# Fitting a minibinder to a proline-rich loop and a C-terminal tail

How do you grip a surface that offers proline rings, exposed backbone and a few greasy side chains scattered among charges? That was the problem at this site on a lactoylglutathione lyase from Eubacteriales. Covering nonpolar groups usually pays, but any polar group buried along with them needs a partner to replace its water.

All structures and outcomes here came from computer prediction, so real binding could differ.

Target sequence: MKFCWCTLTVNKFEESISFYQDIIGLPIVRRLEPQAGVKIVFLGDGETNIELIYNETVKEVNIGQNISLGFEVESVSDKILFLERKGVEVESGPYRPNPHVKFINIMDPNGLKIQLIEKFTGSAGEDMREAF

Starting binder, 93 residues: GKSVTLNVQGDAPFLKPVLLAYLKKNAGVDSFEEYIAKDPIYGSYSWFSKEELRILVEVYYKNRDKNDPNYLKAIKFLNEVDAEWIKIDFKPQ

Co-folded model of the target and the binder:
Amino acid sequence: MKFCWCTLTVNKFEESISFYQDIIGLPIVRRLEPQAGVKIVFLGDGETNIELIYNETVKEVNIGQNISLGFEVESVSDKILFLERKGVEVESGPYRPNPHVKFINIMDPNGLKIQLIEKFTGSAGEDMREAF
Amino acid sequence: GKSVTLNVQGDAPFLKPVLLAYLKKNAGVDSFEEYIAKDPIYGSYSWFSKEELRILVEVYYKNRDKNDPNYLKAIKFLNEVDAEWIKIDFKPQ
């Protein structure tokens, strides 16, 4: 069994594509227009894709607050600087929930919480020298 | 590695200036209460290695008065604590 994609039905289709492509860094790998008023994009070149669906007949989207998607980054500190340059607000964090993880939260254009996660194998807090 | 948990308000008030400055710079909050309010689960505590805390204390006090009782107590704690990992609980006590 493989987790092949997560599907988001969105009203803000172009803004959502820009977010997952430009902010998260996922390439577009497939586009479909299966019928009039329906657009589909798959993003990601890894094992699991983000599928974005626009359907003009869907009048309201409510993703809710009880799901989030996690993306691994090489450095949370570098990503914070990148997000600032892109005008994307860090919603909360950074958090250090255990010795091996540091993460921040951002929001996608649809109100979906996105975790940006740095993983450590050691105790090195090299960021601490620049913490102030 | 060996770990210890402490509450910043009750067990280590001498670390409050360093930790509040750290959270202000890195998380954009002005208090522990604000940090907790943003995420009551993950904002209620943070893990640090002993060496990470030592670096934070030394960097914070680099251009400050090292006769400050909070600095002296922080260094004494870090020299004496028998743990590699320190979980700091930010909740009120």
């Amino acid at each position: 069994m493989k987790f092949c994609w997560c599907t988001l039905t969105v009203n803000k289709f172009e803004e959502s594509i820009s977010f997952y492509q430009d902010i998260i860094g996922l390439p577009i790998v497939r586009r479909l227009e299966p019928q009039a008023g329906v657009k589909i994009v798959f993003l990601g070149d890894g094992e699991t894709n983000i599928e974005l669906i626009y359907n003009e007949t869907v009048k309201e989207v409510n993703i809710g607050q009880n799901i989030s998607l996690g993306f691994e980054v090489e450095s949370v500190s570098d990503k914070i600087l990148f997000l600032e340059r892109k005008g994307v607000e860090v919603e909360s964090g950074p958090y250090r929930p255990n010795p091996h993880v540091k993460f921040i939260n951002i929001m996608d254009p649809n109100g979906l919480k996105i975790q940006l996660i740095e993983k450590f194998t050691g105790s090195a807090g090299e960021d601490m020298r620049e913490a102030f | 590695g060996k770990s210890v948990t402490l509450n910043v308000q009750g067990d280590a008030p001498f670390l409050k200036p360093v930790l509040l400055a750290y959270l202000k710079k890195n998380a954009g909050v002005d208090s522990f209460e604000e940090y907790i309010a943003k995420d009551p689960i993950y904002g209620s505590y943070s893990w640090f290695s002993k060496e990470e805390l030592r670096i934070l204390v030394e960097v914070y006090y680099k251009n400050r008065d090292k006769n400050d009782p909070n600095y002296l107590k922080a260094i004494k704690f870090l020299n004496e604590v028998d743990a590699e990992w320190i979980k700091i609980d930010f909740k009120p006590q």

The binder faced two parts of the target: the loop around P94 to P99, and the tail ending at F132. Mutations always refer to the binder. Each mutant was compared with the baseline, the best design up to that point, which was initially the starting sequence.

## The rim of the site and the strand beside the loop

The first mutant was Y35I+E52W. Binder Y35 had hydrogen-bonded to the backbone of target P94 and leaned on Y95, while binder E52 had a salt bridge to target R96, a hydrogen bond to the G125 backbone and contact with M128. The pair was predicted to be tolerated, with no real gain, and the baseline stayed. I35 still touched Y95, W52 lay against E126 and M128, and binder Y22 and N26 found hydrogen bonds to target E130. The original polar links thus looked replaceable, although a gain at one position could have masked a loss at the other.

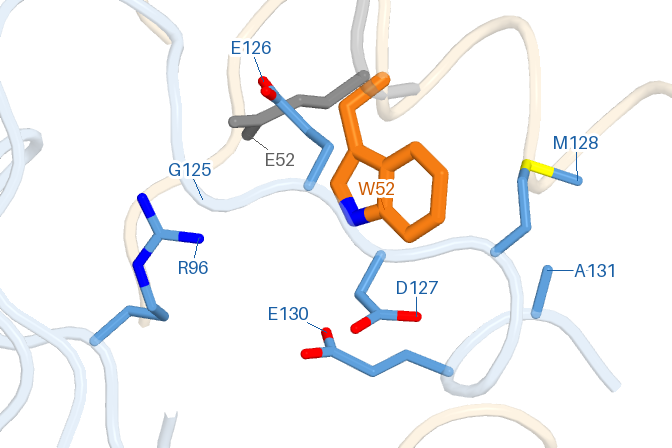
E52W near target R96, E126 and M128, with the old side chain in gray, the new one in orange and target residues in blue. Each close-up shows one of several predicted models, with close polar atoms joined by dashes; the text goes by what most predictions agree on, which may be fewer bonds.

G43F+W85Q changed a loop glycine that grazed target Y95 and a strand tryptophan that rested on target P99 and S123. Predicted binding was far weaker. The model could no longer place the binder reliably, so there were no new contacts to interpret. Phenylalanine may have strained or crowded the loop, or glutamine may have left the proline uncovered.

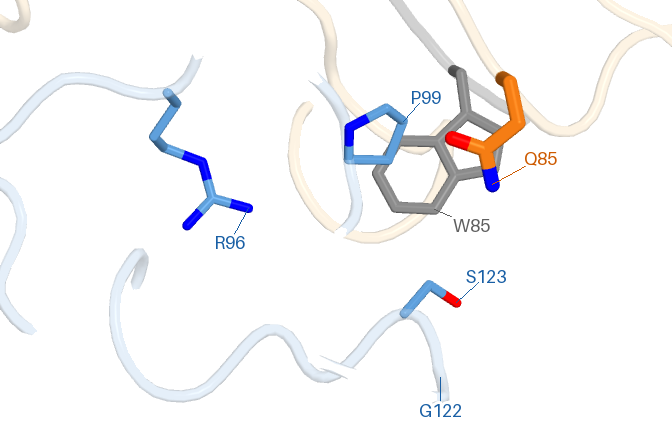
W85Q beside target R96, P99, G122 and S123.

W47I altered a residue in the binder's second strand that paired backbone to backbone with target R96, hydrogen-bonded to the P97 backbone and covered P97 through P99. The modelled interface deteriorated sharply. Isoleucine kept the backbone pairing and still reached N98 and P99, but lost both interactions with P97. Tryptophan probably suited this spot because it combines a flat face for proline rings with an NH for a backbone carbonyl.

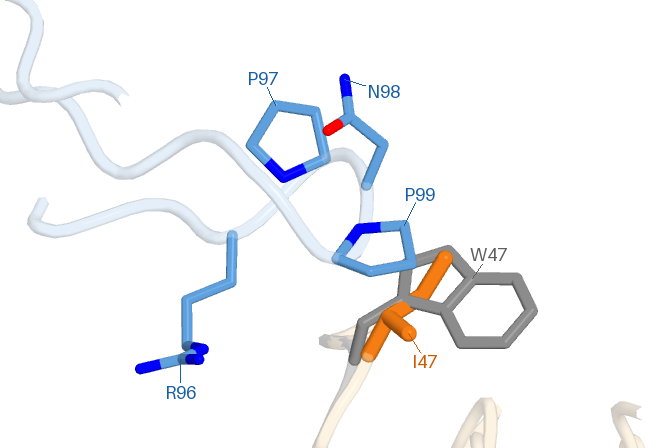
W47I along target R96, P97, N98 and P99.

In N26L+Y45L, both original residues had hydrogen bonds to target backbone: N26 to A131, while also touching P94, and Y45 to P97, which it lay against. This mutant was predicted to bind more weakly. L26 kept only the P94 contact, and L45 merely brushed R96. Leucine's side chain cannot hydrogen-bond, a plausible cause at either position.

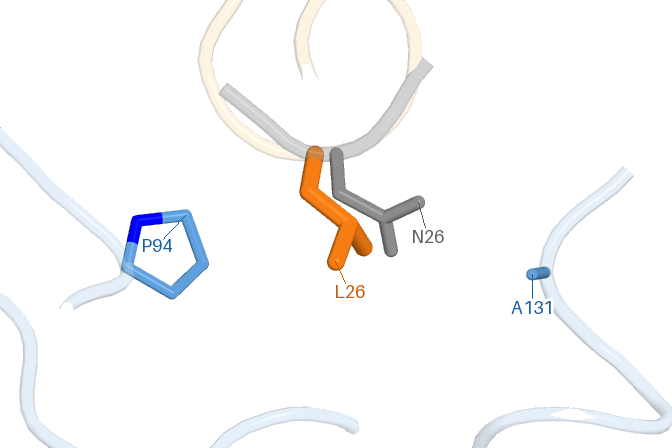
N26L with target P94 and A131.

## Around the target's tail

L56I rearranged a side chain in the binder's third helix that had nestled against target M128 and F132. The change was predicted to be damaging. Isoleucine only skimmed F132, and nearby contacts from binder Y22, N26 and F48 to the tail disappeared. Since the two residues are isomers, shape was the likely issue: branching next to the backbone seemed to fit less well.

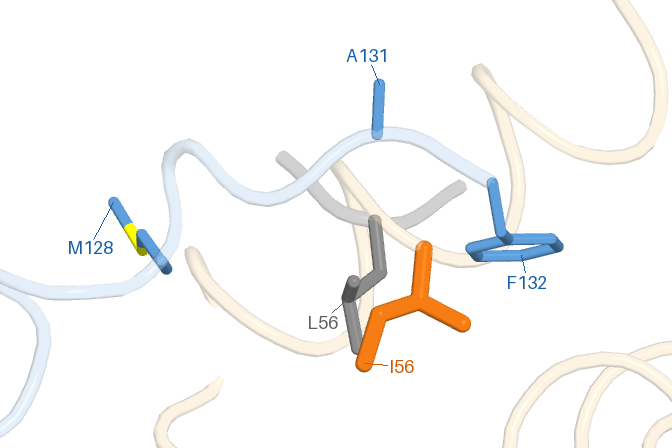
L56I facing target M128, A131 and F132.

Y42H+W85M replaced the tyrosine lying among target Y95, P97 and F103, and the tryptophan over P99 and S123. Predicted binding weakened. H42 no longer reached P97, M85 retained only P99, and binder Y45 lost its hydrogen bond to P97. Smaller side chains probably covered the loop less completely, though their separate costs were unknown.

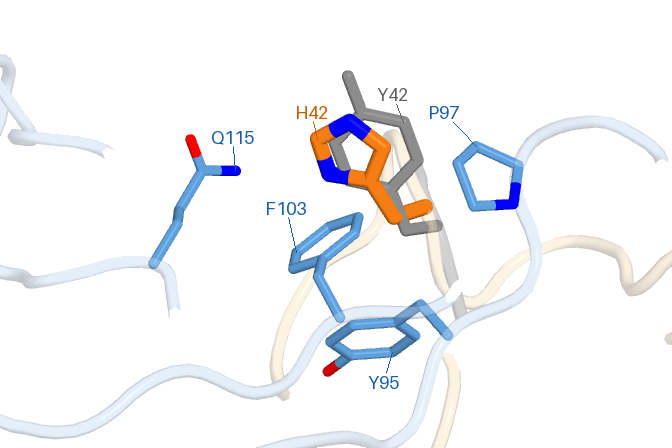
Y42H near target Y95, P97 and F103.

N26Y changed only the asparagine that bridged target P94 and the backbone of A131. Here the modelled interface deteriorated. Tyrosine touched P94 but made no hydrogen bond to the tail, and binder Y22 slipped off A131 as V59 picked it up. A compact amide may have fitted between loop and tail better than a ring could.

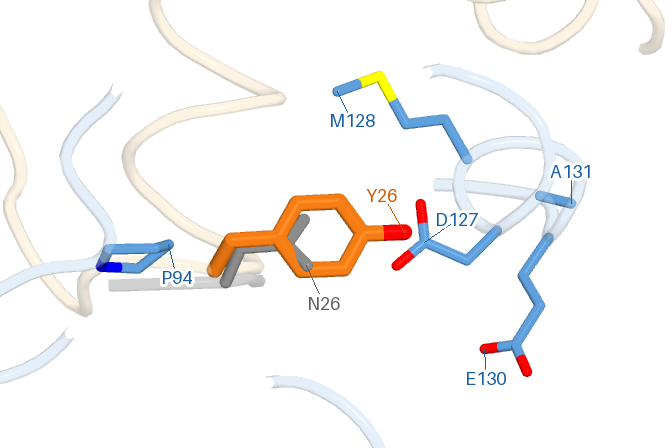
N26Y with target P94, E130 and A131.

F48D+S49Q changed the residues just after W47, where F48 had touched target M128 and S49 had only grazed S123. The pair was predicted to be severely damaging, and no dependable bound arrangement emerged. Putting a charge in place of a hydrophobic ring may have disturbed the strand or its seat against the tail, but glutamine's share could not be separated out.

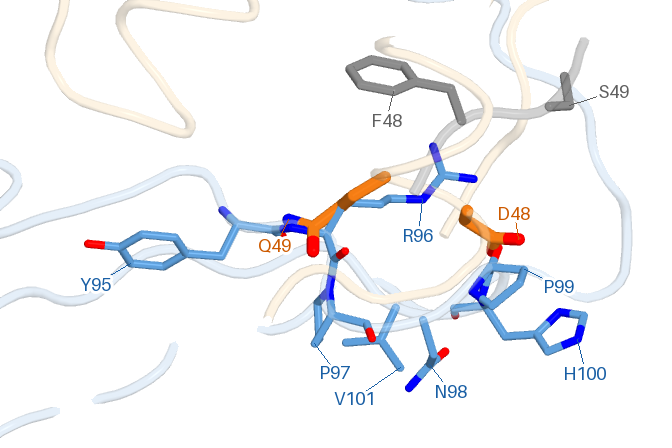
F48D+S49Q laid onto the earlier design's pose, with target Y95 through V101 drawn.

E52F+V59R combined changes on the third helix. E52 had linked to target R96, G125 and M128, and V59 had sat against R129 and F132. This mutant was predicted to bind more tightly, and both mutations entered the baseline. F52 spread across E126, M128, E130 and A131, while R59 kept contact with F132. Binder Y22 traded its contacts with A131 and F132 for a hydrogen bond to E130, and binder K25 met E130 and A131.

A ring seemed a reasonable match for this stretch, and removing a glutamate while adding an arginine may also have suited the acidic tail. Neither mutation was tested alone, however, and tryptophan at 52 had brought no net gain alongside Y35I.

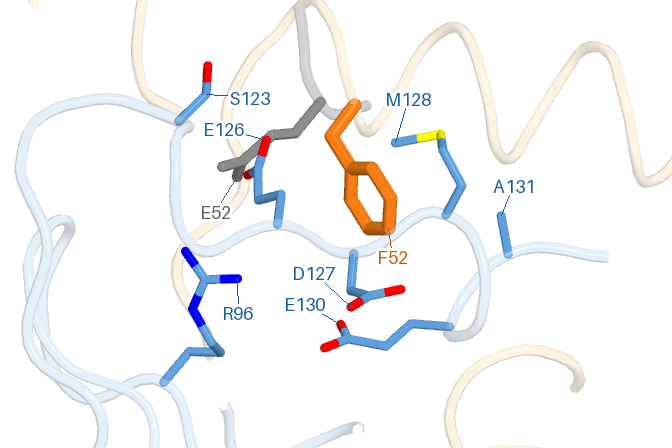
E52F among target R96, E126, M128, E130 and A131.

## The first helix and the start of the loop

A27S added a hydroxyl to an alanine that lightly touched target G93 and P94. It was predicted to be tolerated but offered no clear advantage, so it was not kept. Serine hydrogen-bonded to the G93 backbone and binder R59 to that of F132, while binder N26 left P94. The new bonds may have done little more than repay the cost of displacing water.

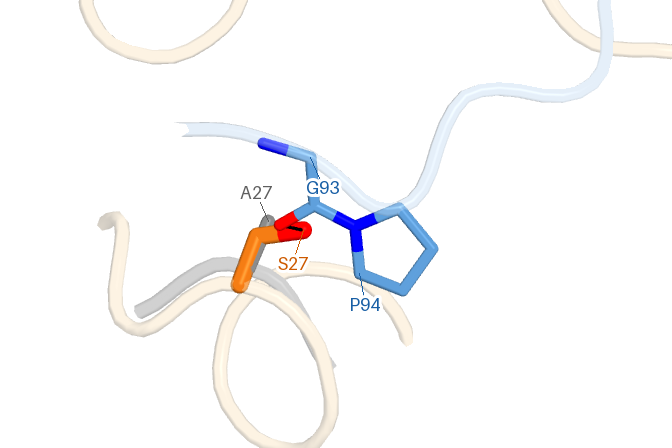
A27S next to target G93 and P94.

V18A+A27I shrank a valine at the fringe of target F132 and enlarged that same alanine by G93 and P94. Predicted binding fell steeply. A18 remained marginal to the interface, and I27 pressed against G93 and P94, with binder N26 again losing P94. Crowding at 27 was one possible explanation, and poorer packing within the binder at 18 was another.

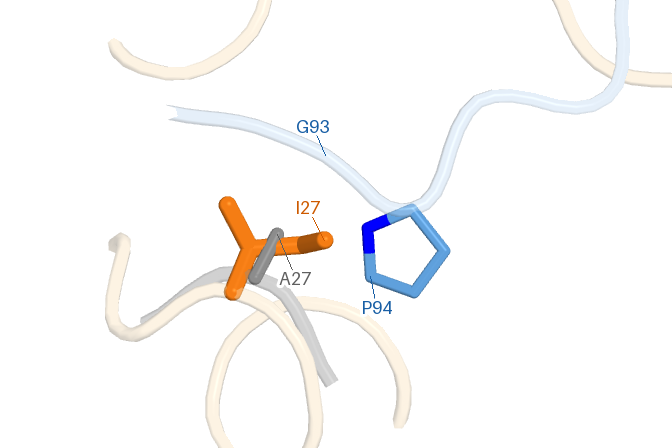
A27I next to target G93 and P94.

A27R then altered that lightly contacting alanine by itself. The modelled interface deteriorated badly. Arginine lay against P94 without finding a salt bridge, and binder W85 shifted toward target R96 and A124. The contacts did not explain so large a loss, but taken with serine and isoleucine, the result suggested that position 27 needed to stay small.

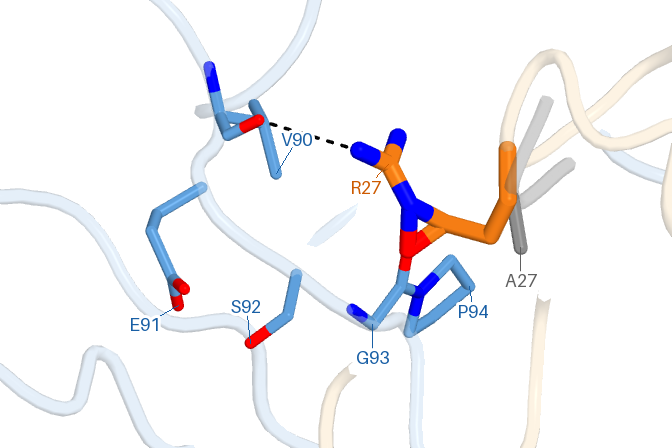
A27R beside the target stretch from V90 to P94.

## The aromatic patch and the C-terminal phenylalanine

S46Y replaced a strand serine that had made only glancing contact with target R96. It was predicted to be advantageous and joined the baseline. Y46 lay against both Y95 and R96, and binder W85 moved onto R96 and A124. Hydrogen bonds from binder Y45 to target P97 and from the binder S49 backbone to target E126 were lost. The added coverage apparently outweighed them, consistent with the way aromatic rings sit well against both other rings and arginine side chains.

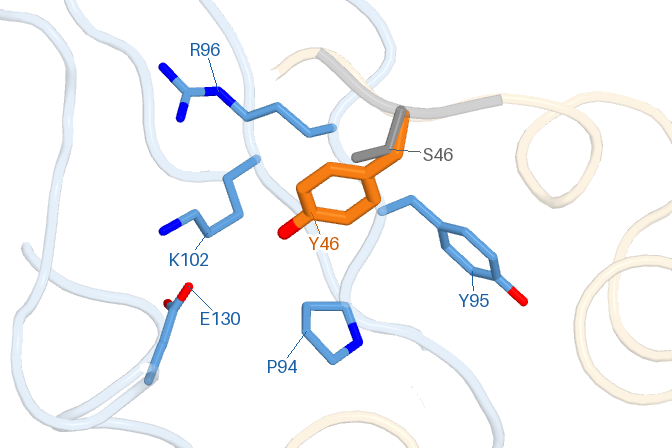
S46Y with target P94, Y95 and R96.

A21L+Y42L changed an alanine touching target F132 and the tyrosine that spanned Y95, P97 and F103. The mutant was predicted to bind more weakly. L21 stayed on F132 and other binder residues gained tail contacts, but L42 missed P97, just as histidine had. That repeated loss pointed toward tyrosine's reach as useful, although both substitutions came with a second mutation.

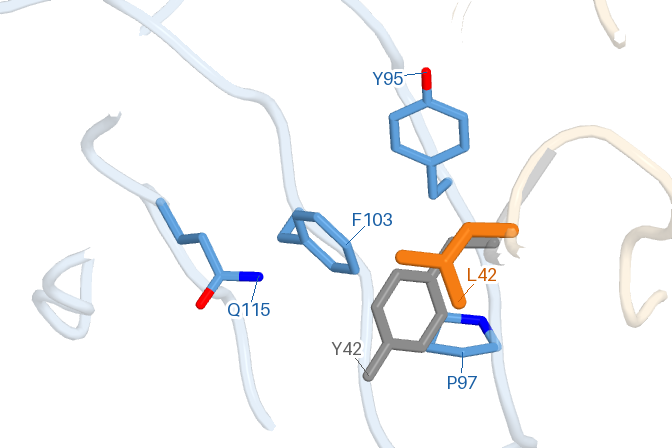
Y42L near target Y95, P97 and F103.

L56S+R59Y involved the leucine now lying against target A131 and F132, and the arginine beside F132. Predicted binding was weaker. S56 scarcely reached A131, and although Y59 contacted F132, binder A21 and Y60 no longer did. A new hydrogen bond from binder K25 to the F132 backbone did not make up the difference. Serine probably left the pocket underfilled, and losing arginine's charge may also have mattered.

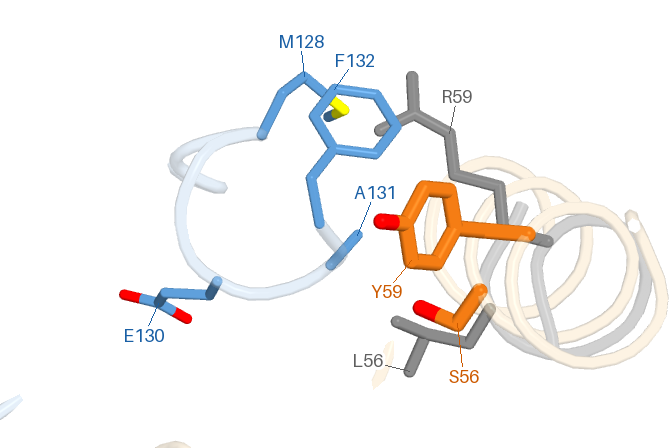
L56S+R59Y around target M128, E130, A131 and F132.

V18F put a ring in place of the valine at the edge of target F132. The modelled interface was about as good as before, and the baseline was retained. Phenylalanine made no more contact with F132 than valine had, so the extra bulk seemed to have little to offer the target.

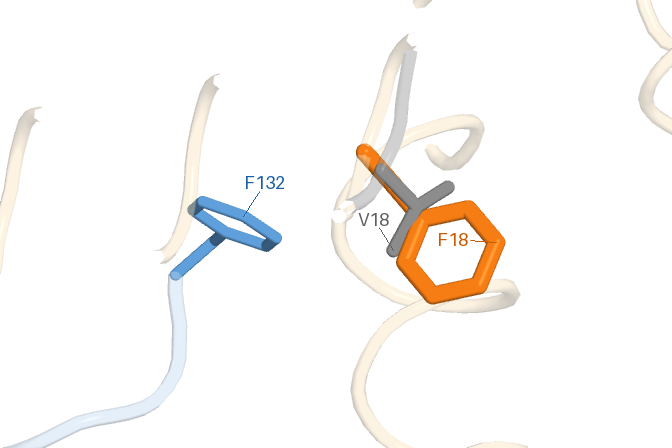
V18F near target F132.

N26W+Y60R replaced the asparagine, which by then touched target P94 and E130 and hydrogen-bonded to the E130 backbone, and a tyrosine flanking F132. The combination was predicted to be damaging. W26 preserved those interactions and also reached S77 and I80, but R60 had no stable partner, and binder L56 lost F132. Loosening the enclosure around F132 may have cost more than the added surface returned, or tryptophan may itself have fitted poorly.

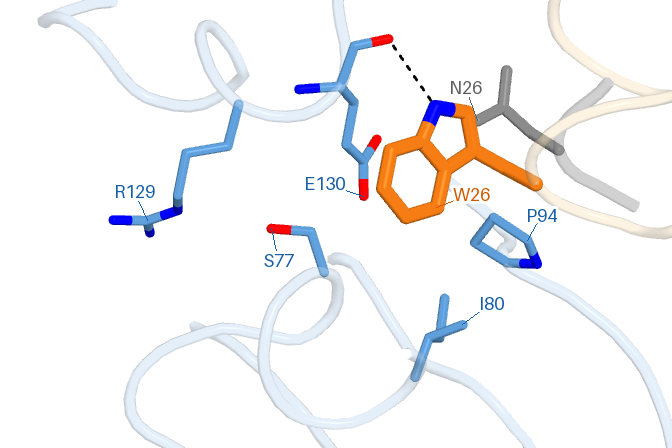
N26W among target S77, I80, P94 and E130.

Y46E swapped the tyrosine covering target Y95 and R96 for an acid. Predicted binding became much weaker. Glutamate touched R96 without forming a salt bridge and lost Y95, while binder Y22 let go of E130 and N26 of P94. Binder Y45 regained its hydrogen bond to P97, to little effect. With serine and glutamate both faring worse than tyrosine, ring coverage appeared more useful here than an opposite charge near R96.

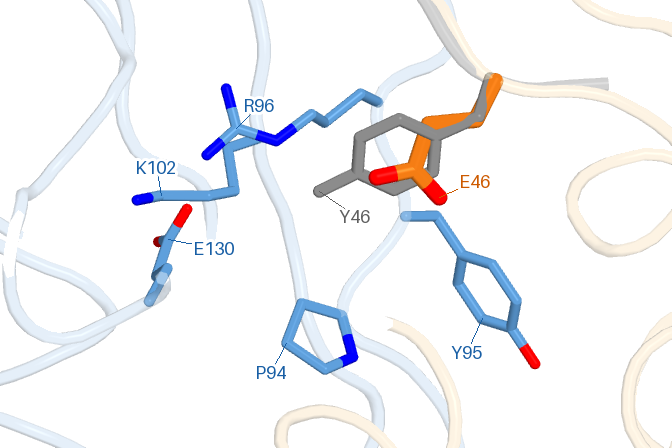
Y46E with target P94, Y95 and R96.

## What this target wants from a binder

The best design overall was S46Y+E52F+V59R. It was predicted to bind far more tightly than the starting design, with a confidently modelled interface.

Final binder: GKSVTLNVQGDAPFLKPVLLAYLKKNAGVDSFEEYIAKDPIYGSYYWFSKEFLRILVERYYKNRDKNDPNYLKAIKFLNEVDAEWIKIDFKPQ

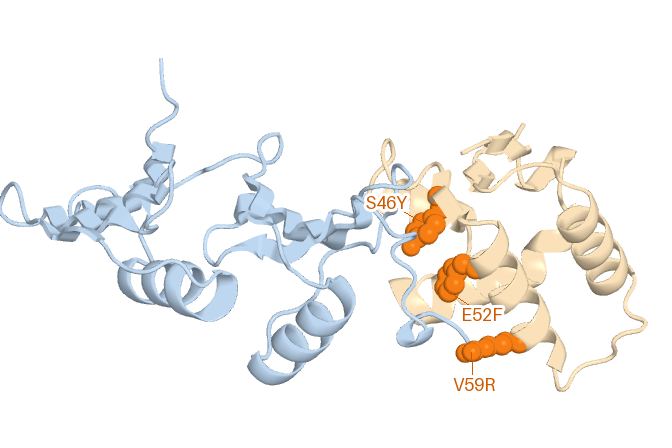
The whole final complex, with the target in pale blue, the binder in pale orange and the side chains that differ from the start as orange spheres.

Along the target's Y95 to P99 loop, the predictions favored broad aromatic side chains. The clearest evidence was for binder W47, covering the prolines and hydrogen-bonding to the backbone, and Y46, lying against Y95 and R96. Keeping Y42, Y45, F48 and W85 also looked prudent, though each was changed only as part of a pair.

At the tail, the predictions favored leucine at binder position 56, the F52 and R59 combination, and probably tyrosine at 60 to help enclose target F132. Between loop and tail, they favored a compact hydrogen-bonding asparagine at 26 and a small alanine or serine at 27.

The changes to avoid were bulk at 27, a beta-branched or small polar residue at 56, and aliphatic or acidic replacements for the rings on the binder's second strand. Extra contacts and hydrogen bonds were unreliable guides on their own: the predictions favored side chains that fitted the target's shape while keeping its loop and tail covered.